Shaping a minibinder against an iron-only hydrogenase system regulator

The starting design is a 75-residue minibinder that lays one strand alongside a strand of its target, an iron-only hydrogenase system regulator from Bacteroidota.

Target sequence: MKRRILGISVSNQRKVAEKVQKILTTYGCSIRTRLGLNETDDDTESGGLILLELIGDENEWIRLESELSAIEHTELKRMDFSS

Starting design: GPPPPVLIEIKDEDFSVKILARPSGKILAYLIIPKKRNVDVSIKSVEFDEDGNPIVTLLVNGEEREFSGDDLIVQ

Predicted starting complex, target first:
Amino acid sequence: MKRRILGISVSNQRKVAEKVQKILTTYGCSIRTRLGLNETDDDTESGGLILLELIGDENEWIRLESELSAIEHTELKRMDFSS
Amino acid sequence: GPPPPVLIEIKDEDFSVKILARPSGKILAYLIIPKKRNVDVSIKSVEFDEDGNPIVTLLVNGEEREFSGDDLIVQ
Repeated sequence: MKRRILGISVSNQRKVAEKVQKILTTYGCSIRTRLGLNETDDDTESGGLILLELIGDENEWIRLESELSAIEHTELKRMDFSS
Repeated sequence: GPPPPVLIEIKDEDFSVKILARPSGKILAYLIIPKKRNVDVSIKSVEFDEDGNPIVTLLVNGEEREFSGDDLIVQ
């Protein structure tokens, strides 16, 4: 079973959080777990990390990743496991 | 030192949400687990009333839902 964890580092949540949230909603059927970790209390420039445990169709994963990578102030990393 | 963060749990038949928040309303961490394929959940806000009780607003399938009092487990 292929497992993918997608990491999304956001350097300006105030500016892009709504766009990110809308994309995660669009691909909600492909996300089993969403974990958020926030770095600061300052909302104007606060950064954060979102970790997603992906499930389902790899073609949906590709589309999700493509849409997220188009958003400024985000950096994506993924970990793939084949167990 | 500063007051400890509050752990807030919202359990529902369709999802589980845990939030670690300061009494100021700042979310330090969250965990969202939908229990069904057609359920999408995100956190809109965490607030605390005058008595220090949390009030959580979630977006569930695009609709705002407010959780407080008996709807929450607080630690």

Binder residues Leu28, Tyr30 and Ile32 pair backbone to backbone with target Asn38, Gly36 and Arg34. Binder Lys26 reaches an acidic target loop, while Asp40 and Ser42, on another binder strand, rest against a target helix. All structures and binding changes here are computed, not measured.

1. Consider serine in place of Asn38, asparagine in place of Asp40 and aspartate in place of Ser42. Binder Asn38 has no lasting contact, Asp40 hydrogen-bonds to target Thr25, and Ser42 leans on target Gln21. Relative to the start, predicted affinity is raised. Binder Asn40 bonds to the backbone of target Thr25, and binder Asp42 forms a salt bridge with target Arg34. Either contact may help, but neither is shown to be necessary. This design becomes the running best.

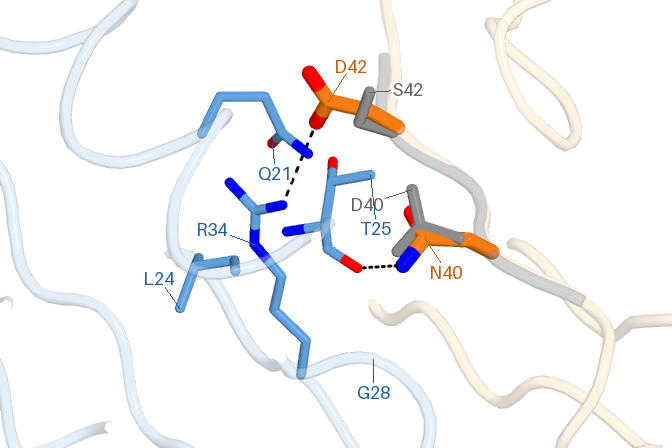
Asparagine in place of Asp40 and aspartate in place of Ser42, with old side chains gray, new ones orange, and target residues including Gln21, Thr25 and Arg34 blue. In every panel, a dashed line is a polar contact in that particular model; only those that persist from model to model count as bonds in the text.

2. Binder Pro34 only grazes target Ile31 and Arg32. Carrying threonine in its place, the binder is improved in predicted binding. Thr34 pairs with the backbone of target Arg32, and binder Arg37 gains contacts with target Cys29 and Ile55, although some others lapse. Proline lacks an amide hydrogen, so replacing it probably lets the strand pairing extend. The swap is kept.

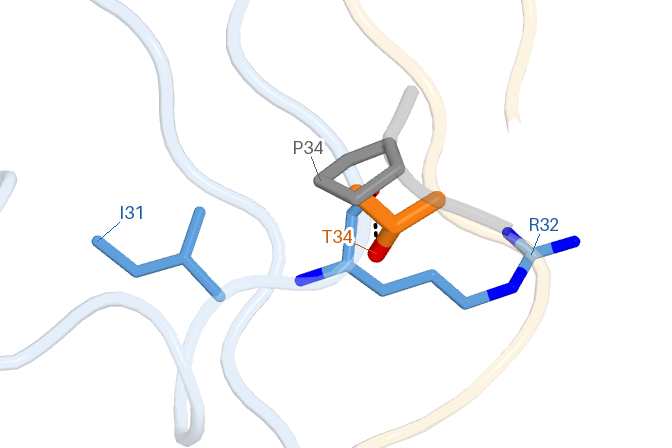
Threonine in place of Pro34, beside target Ile31 and Arg32.

3. Aspartate goes in place of Glu47, a strand residue with no lasting target contact. This variant is expected to keep the affinity of the running best. The shorter acid finds no partner either, and is not adopted.

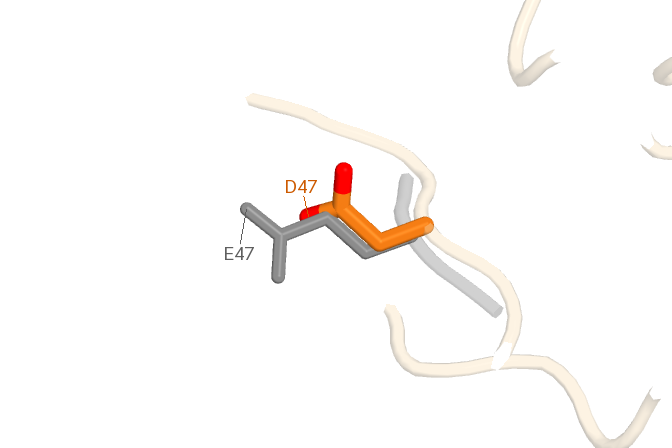
Aspartate in place of Glu47, with no target residue near enough to draw.

4. This design puts glutamate in place of both Lys26 and Ala29, and phenylalanine in place of Thr34. Lys26 bonds to the target loop's backbone and its Asp42, Ala29 brushes target Gly36 and Leu37, and Thr34 pairs with target Arg32. In this model, the swaps appear to leave the binder far worse at binding. Glu29 meets target Leu37 and Phe34 retains the pairing, but Glu26 scarcely reaches the loop. Repulsion between acids is a plausible contributor. The running best stands.

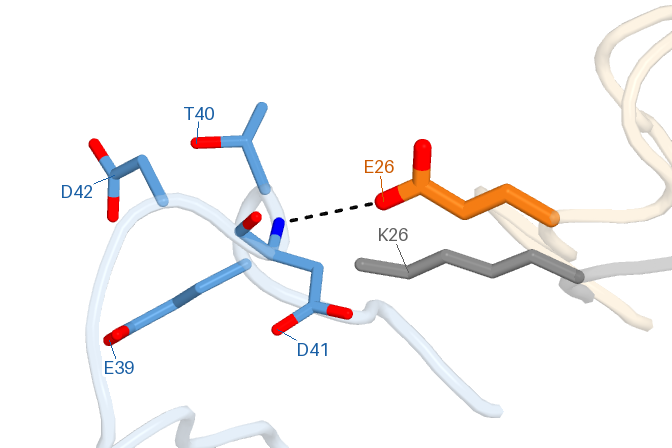
Glutamate in place of Lys26, near target Glu39, Thr40, Asp41 and Asp42.

5. The swaps reported here are asparagine in place of Asp14, leucine in place of Lys44 and lysine in place of Arg65, all at positions without stable target contact. Predicted binding holds. The new residues also stay out of the interface, and the design is set aside.

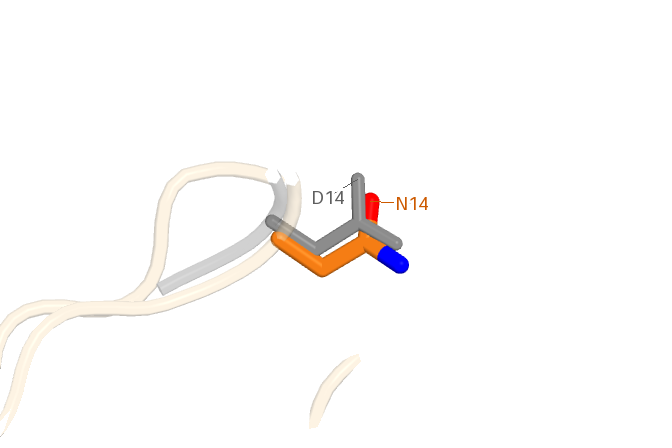
Asparagine in place of Asp14, with no target residue in range.

6. Asparagine goes in place of Ser24, threonine in place of binder Asp42 and leucine in place of Lys44. Only the aspartate engages the target, at Gln21, Thr25 and Arg34. All told, the variant is predicted to bind more strongly. Thr42 retains just the bond to target Thr25, Asn24 brushes target Asp42, and binder Lys26 and Asn40 settle against target Thr40 and Gly28. Threonine's preference for strands may outweigh the lost salt bridge, though its effect is not isolated. All three swaps carry forward.

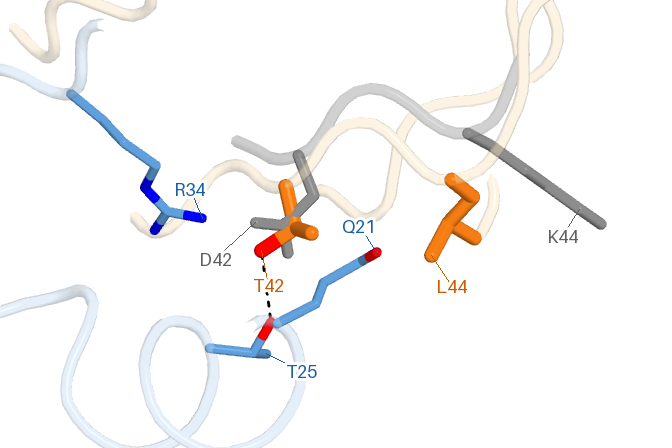
Threonine in place of Asp42 and leucine in place of Lys44, with target Gln21, Thr25 and Arg34.

7. Consider methionine in place of both Arg22 and Ile33, and leucine in place of Ile32. Arg22 holds target Thr40 and Asp42, Ile32 pairs with target Arg34, and Ile33 skims target Arg32 and Thr33. Computed affinity is neither raised nor lowered. Met22 releases the loop, Leu32 preserves the pairing, and Met33 rests on target Thr33, so gains and losses may cancel. None is retained.

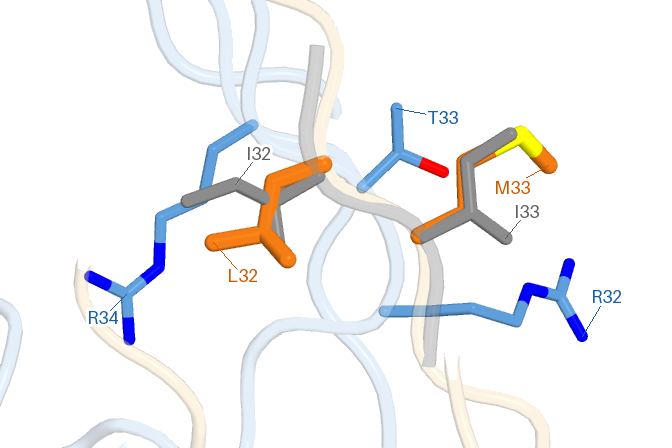
Leucine in place of Ile32 and methionine in place of Ile33, along target Arg32, Thr33 and Arg34.

8. Binder Ile43, on the strand beside the target helix, makes no persistent target contact. Carrying glutamine in its place, the binder is impaired in modelled binding. Gln43 does reach target Gln21, so the cost may lie in losing a hydrophobic residue that supports the binder's own fold. Isoleucine stays.

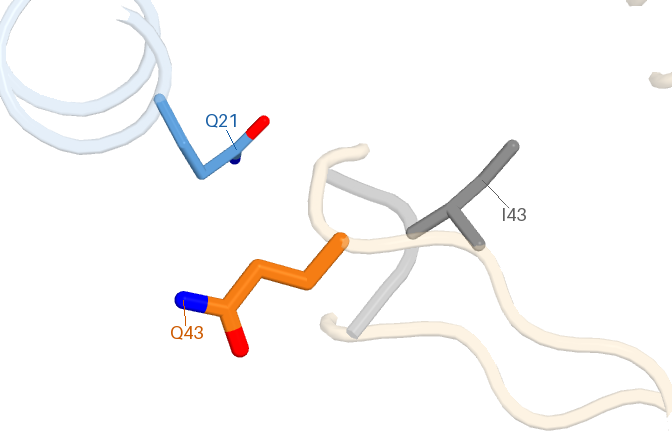
Glutamine in place of Ile43, beside target Gln21.

9. With histidine in place of the same Ile43, the variant is predicted to lose affinity. Histidine also lies against target Gln21, again suggesting that this contact cannot repay the loss of a strand-favoring hydrophobe. The swap is dropped.

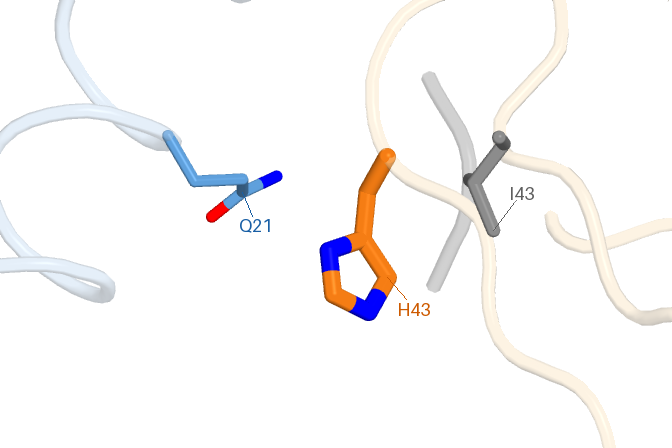
Histidine in place of Ile43, beside target Gln21.

10. Proline goes in place of Leu28, which pairs with target Asn38 and rests on target Thr40. In this model, the swap appears to leave the binder far worse at binding. Both contacts survive, but binder Arg22 and Lys26 shift their hold on the acidic loop. The contacts do not explain so large a loss, though proline may strain the strand. Leucine stays.

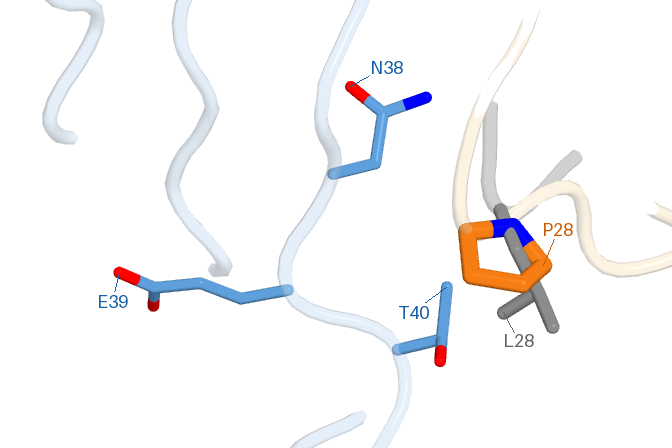
Proline in place of Leu28, near target Asn38, Glu39 and Thr40.

11. At issue here are valine in place of Ile27, lysine in place of Arg37 and aspartate in place of Asn40. The original residues hydrogen-bond to target Asn38, Cys29 and Thr25, respectively. Predicted binding worsens. Val27 keeps its bond, but Lys37 only skims target Cys29 and Ile55, and Asp40 loses the bond to target Thr25, perhaps because aspartate's side chain cannot donate to a backbone carbonyl. The design is discarded.

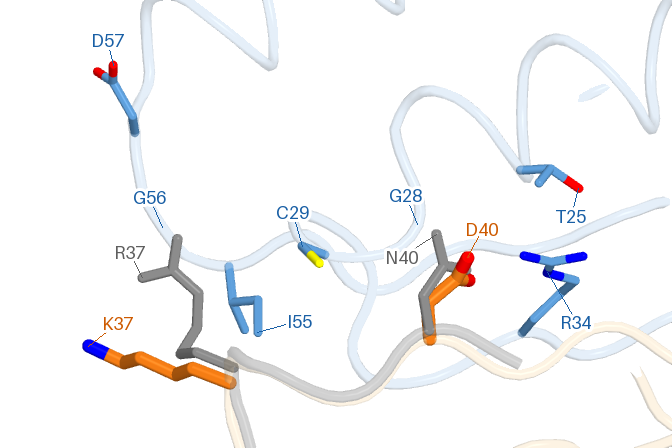
Aspartate in place of Asn40 and lysine in place of Arg37, near target Thr25, Gly28, Cys29 and Ile55.

12. Histidine goes in place of Pro2, a loop residue with no regular target partner. All told, the variant is predicted to bind no differently. His2 also finds no partner and is not kept.

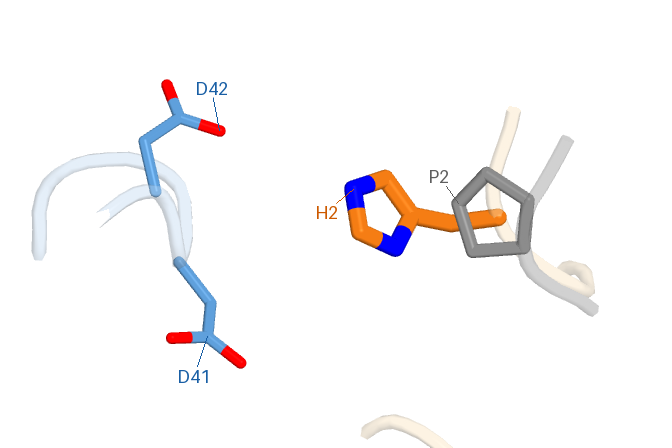
Histidine in place of Pro2, with target Asp41 and Asp42.

13. Consider threonine in place of Pro2, arginine in place of Lys26 and lysine in place of Tyr30. Pro2 is unengaged, Lys26 bonds to the backbone of target Glu39 and Asp41, and Tyr30 covers target Arg34, Leu35 and Gly36. Predicted affinity is sharply lowered. Arg26 trades those backbone bonds for a salt bridge with target Asp42, and Lys30 holds only target Gly36. Either loss could matter, as could a positive charge near target Arg34. The running best stands.

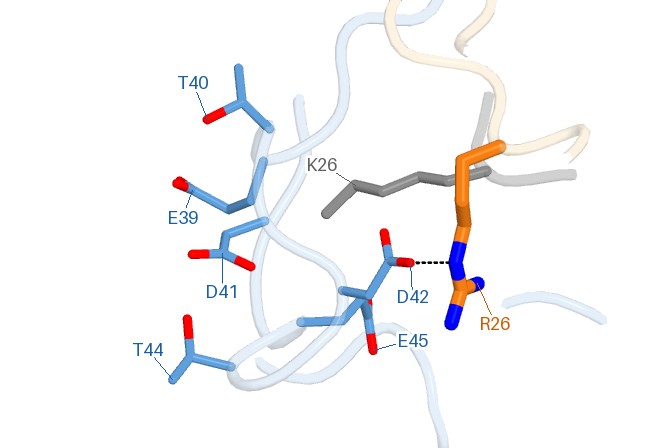
Arginine in place of Lys26, by the target loop including Glu39, Asp41 and Asp42.

14. Leucine goes in place of Tyr30, methionine in place of Asn40 and lysine in place of Leu59. Tyr30 lies across the target strand, Asn40 bonds to target Thr25, and Leu59 grazes that threonine. Carrying these swaps, the binder is greatly impaired in predicted binding. Leu30 keeps only its backbone pairing, and binder positions 40, 42 and 59 all lose touch with target Thr25. Lost packing and lost hydrogen bonds probably share the cost. None is kept.

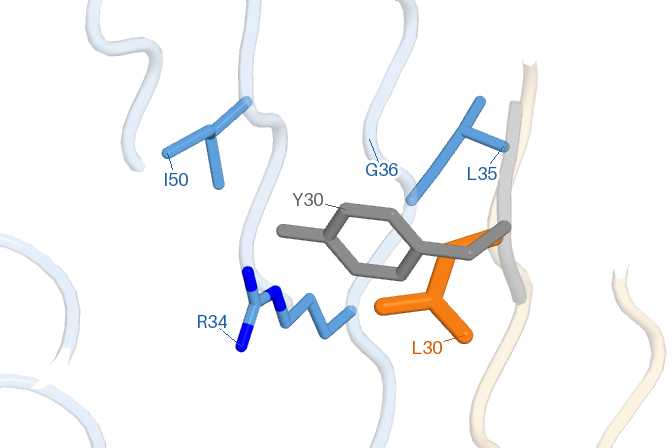
Leucine in place of Tyr30, with target Arg34, Leu35, Gly36 and Ile50.

15. This design has tyrosine in place of Asn24, valine in place of Leu28 and alanine in place of Ile43. Asn24 brushes target Asp42, Leu28 leans on target Thr40, and Ile43 has no target partner. The variant is expected to lose much affinity. Val28 still pairs with target Asn38 but falls short of target Thr40, and Tyr24 engages nothing. Ala43 may also weaken the binder's fold. The design is set aside.

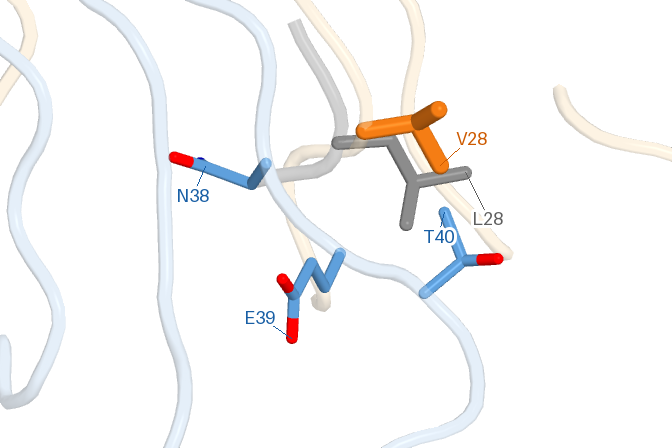
Valine in place of Leu28, near target Asn38, Glu39 and Thr40.

16. Phenylalanine goes in place of Leu31, which sits against target Leu35. In this model, the swap appears to leave the binder worse at binding. The ring meets both target Thr33 and Leu35, so its bulk may fit poorly despite the added contact. Leucine stays.

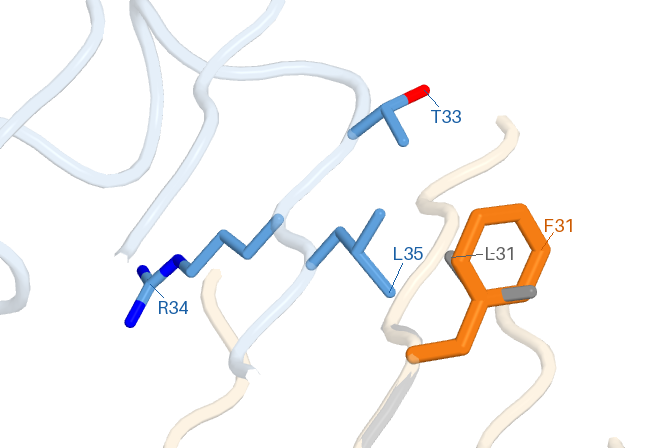
Phenylalanine in place of Leu31, beside target Thr33, Arg34 and Leu35.

17. Reported here are asparagine in place of Ile27, phenylalanine in place of Leu31 and glutamate in place of Ile33. Ile27 bonds to target Asn38, Leu31 meets target Leu35, and Ile33 skims target Arg32 and Thr33. Predicted binding worsens. Phe31 touches only target Thr33, and binder Arg22 and Lys26 lose bonds to the acidic loop. Phenylalanine, unfavorable alone, may account for the decline. These swaps are dropped.

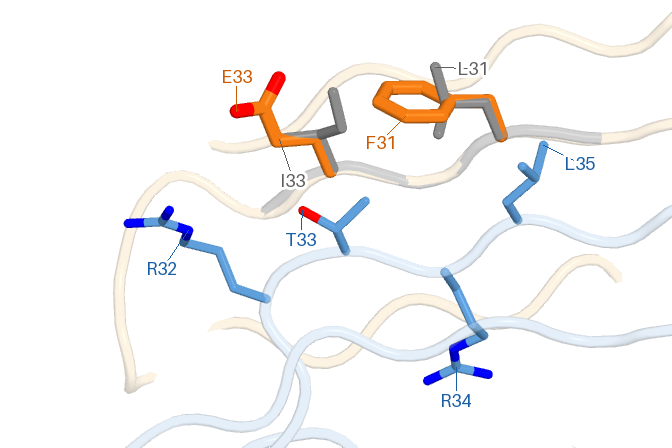
Phenylalanine in place of Leu31 and glutamate in place of Ile33, along target Arg32 through Leu35.

The overall best is design 6, predicted with a confident interface to bind far better than the start. It carries Asn24, Thr34, Ser38, Asn40, Thr42 and Leu44.

Final design: GPPPPVLIEIKDEDFSVKILARPNGKILAYLIITKKRSVNVTILSVEFDEDGNPIVTLLVNGEEREFSGDDLIVQ

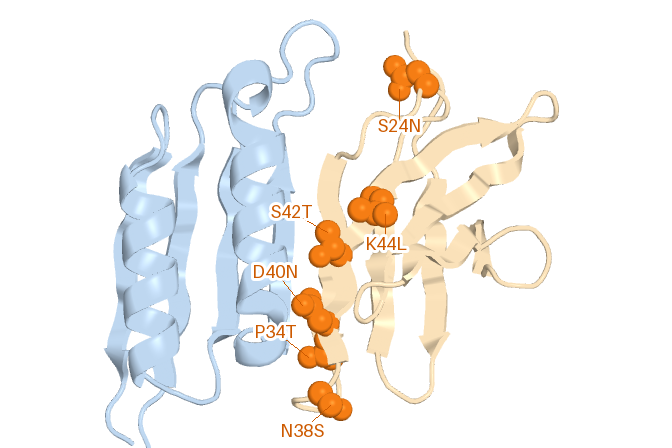
The final complex, with the target pale blue, the binder pale orange and side chains that differ from the start as orange spheres.

The predictions favor a binder strand that pairs with the target from Arg32 to Asn38, without proline at binder position 28 or 34. Along that binder strand they favor leucine at 28 and 31, tyrosine at 30, an aliphatic residue at 32 and threonine at 34. Binder Lys26 suits the acidic loop, while Arg22 seems more replaceable. Binder Arg37, Asn40 and Thr42 supply hydrogen bonds to the target helix, and Ile43 is best left alone although it has no lasting target contact. Phenylalanine at binder position 31 and polar residues at 43 are disfavored. So, on the weaker evidence of combined swaps, are an acid at 26 and loss of the aromatic ring at 30.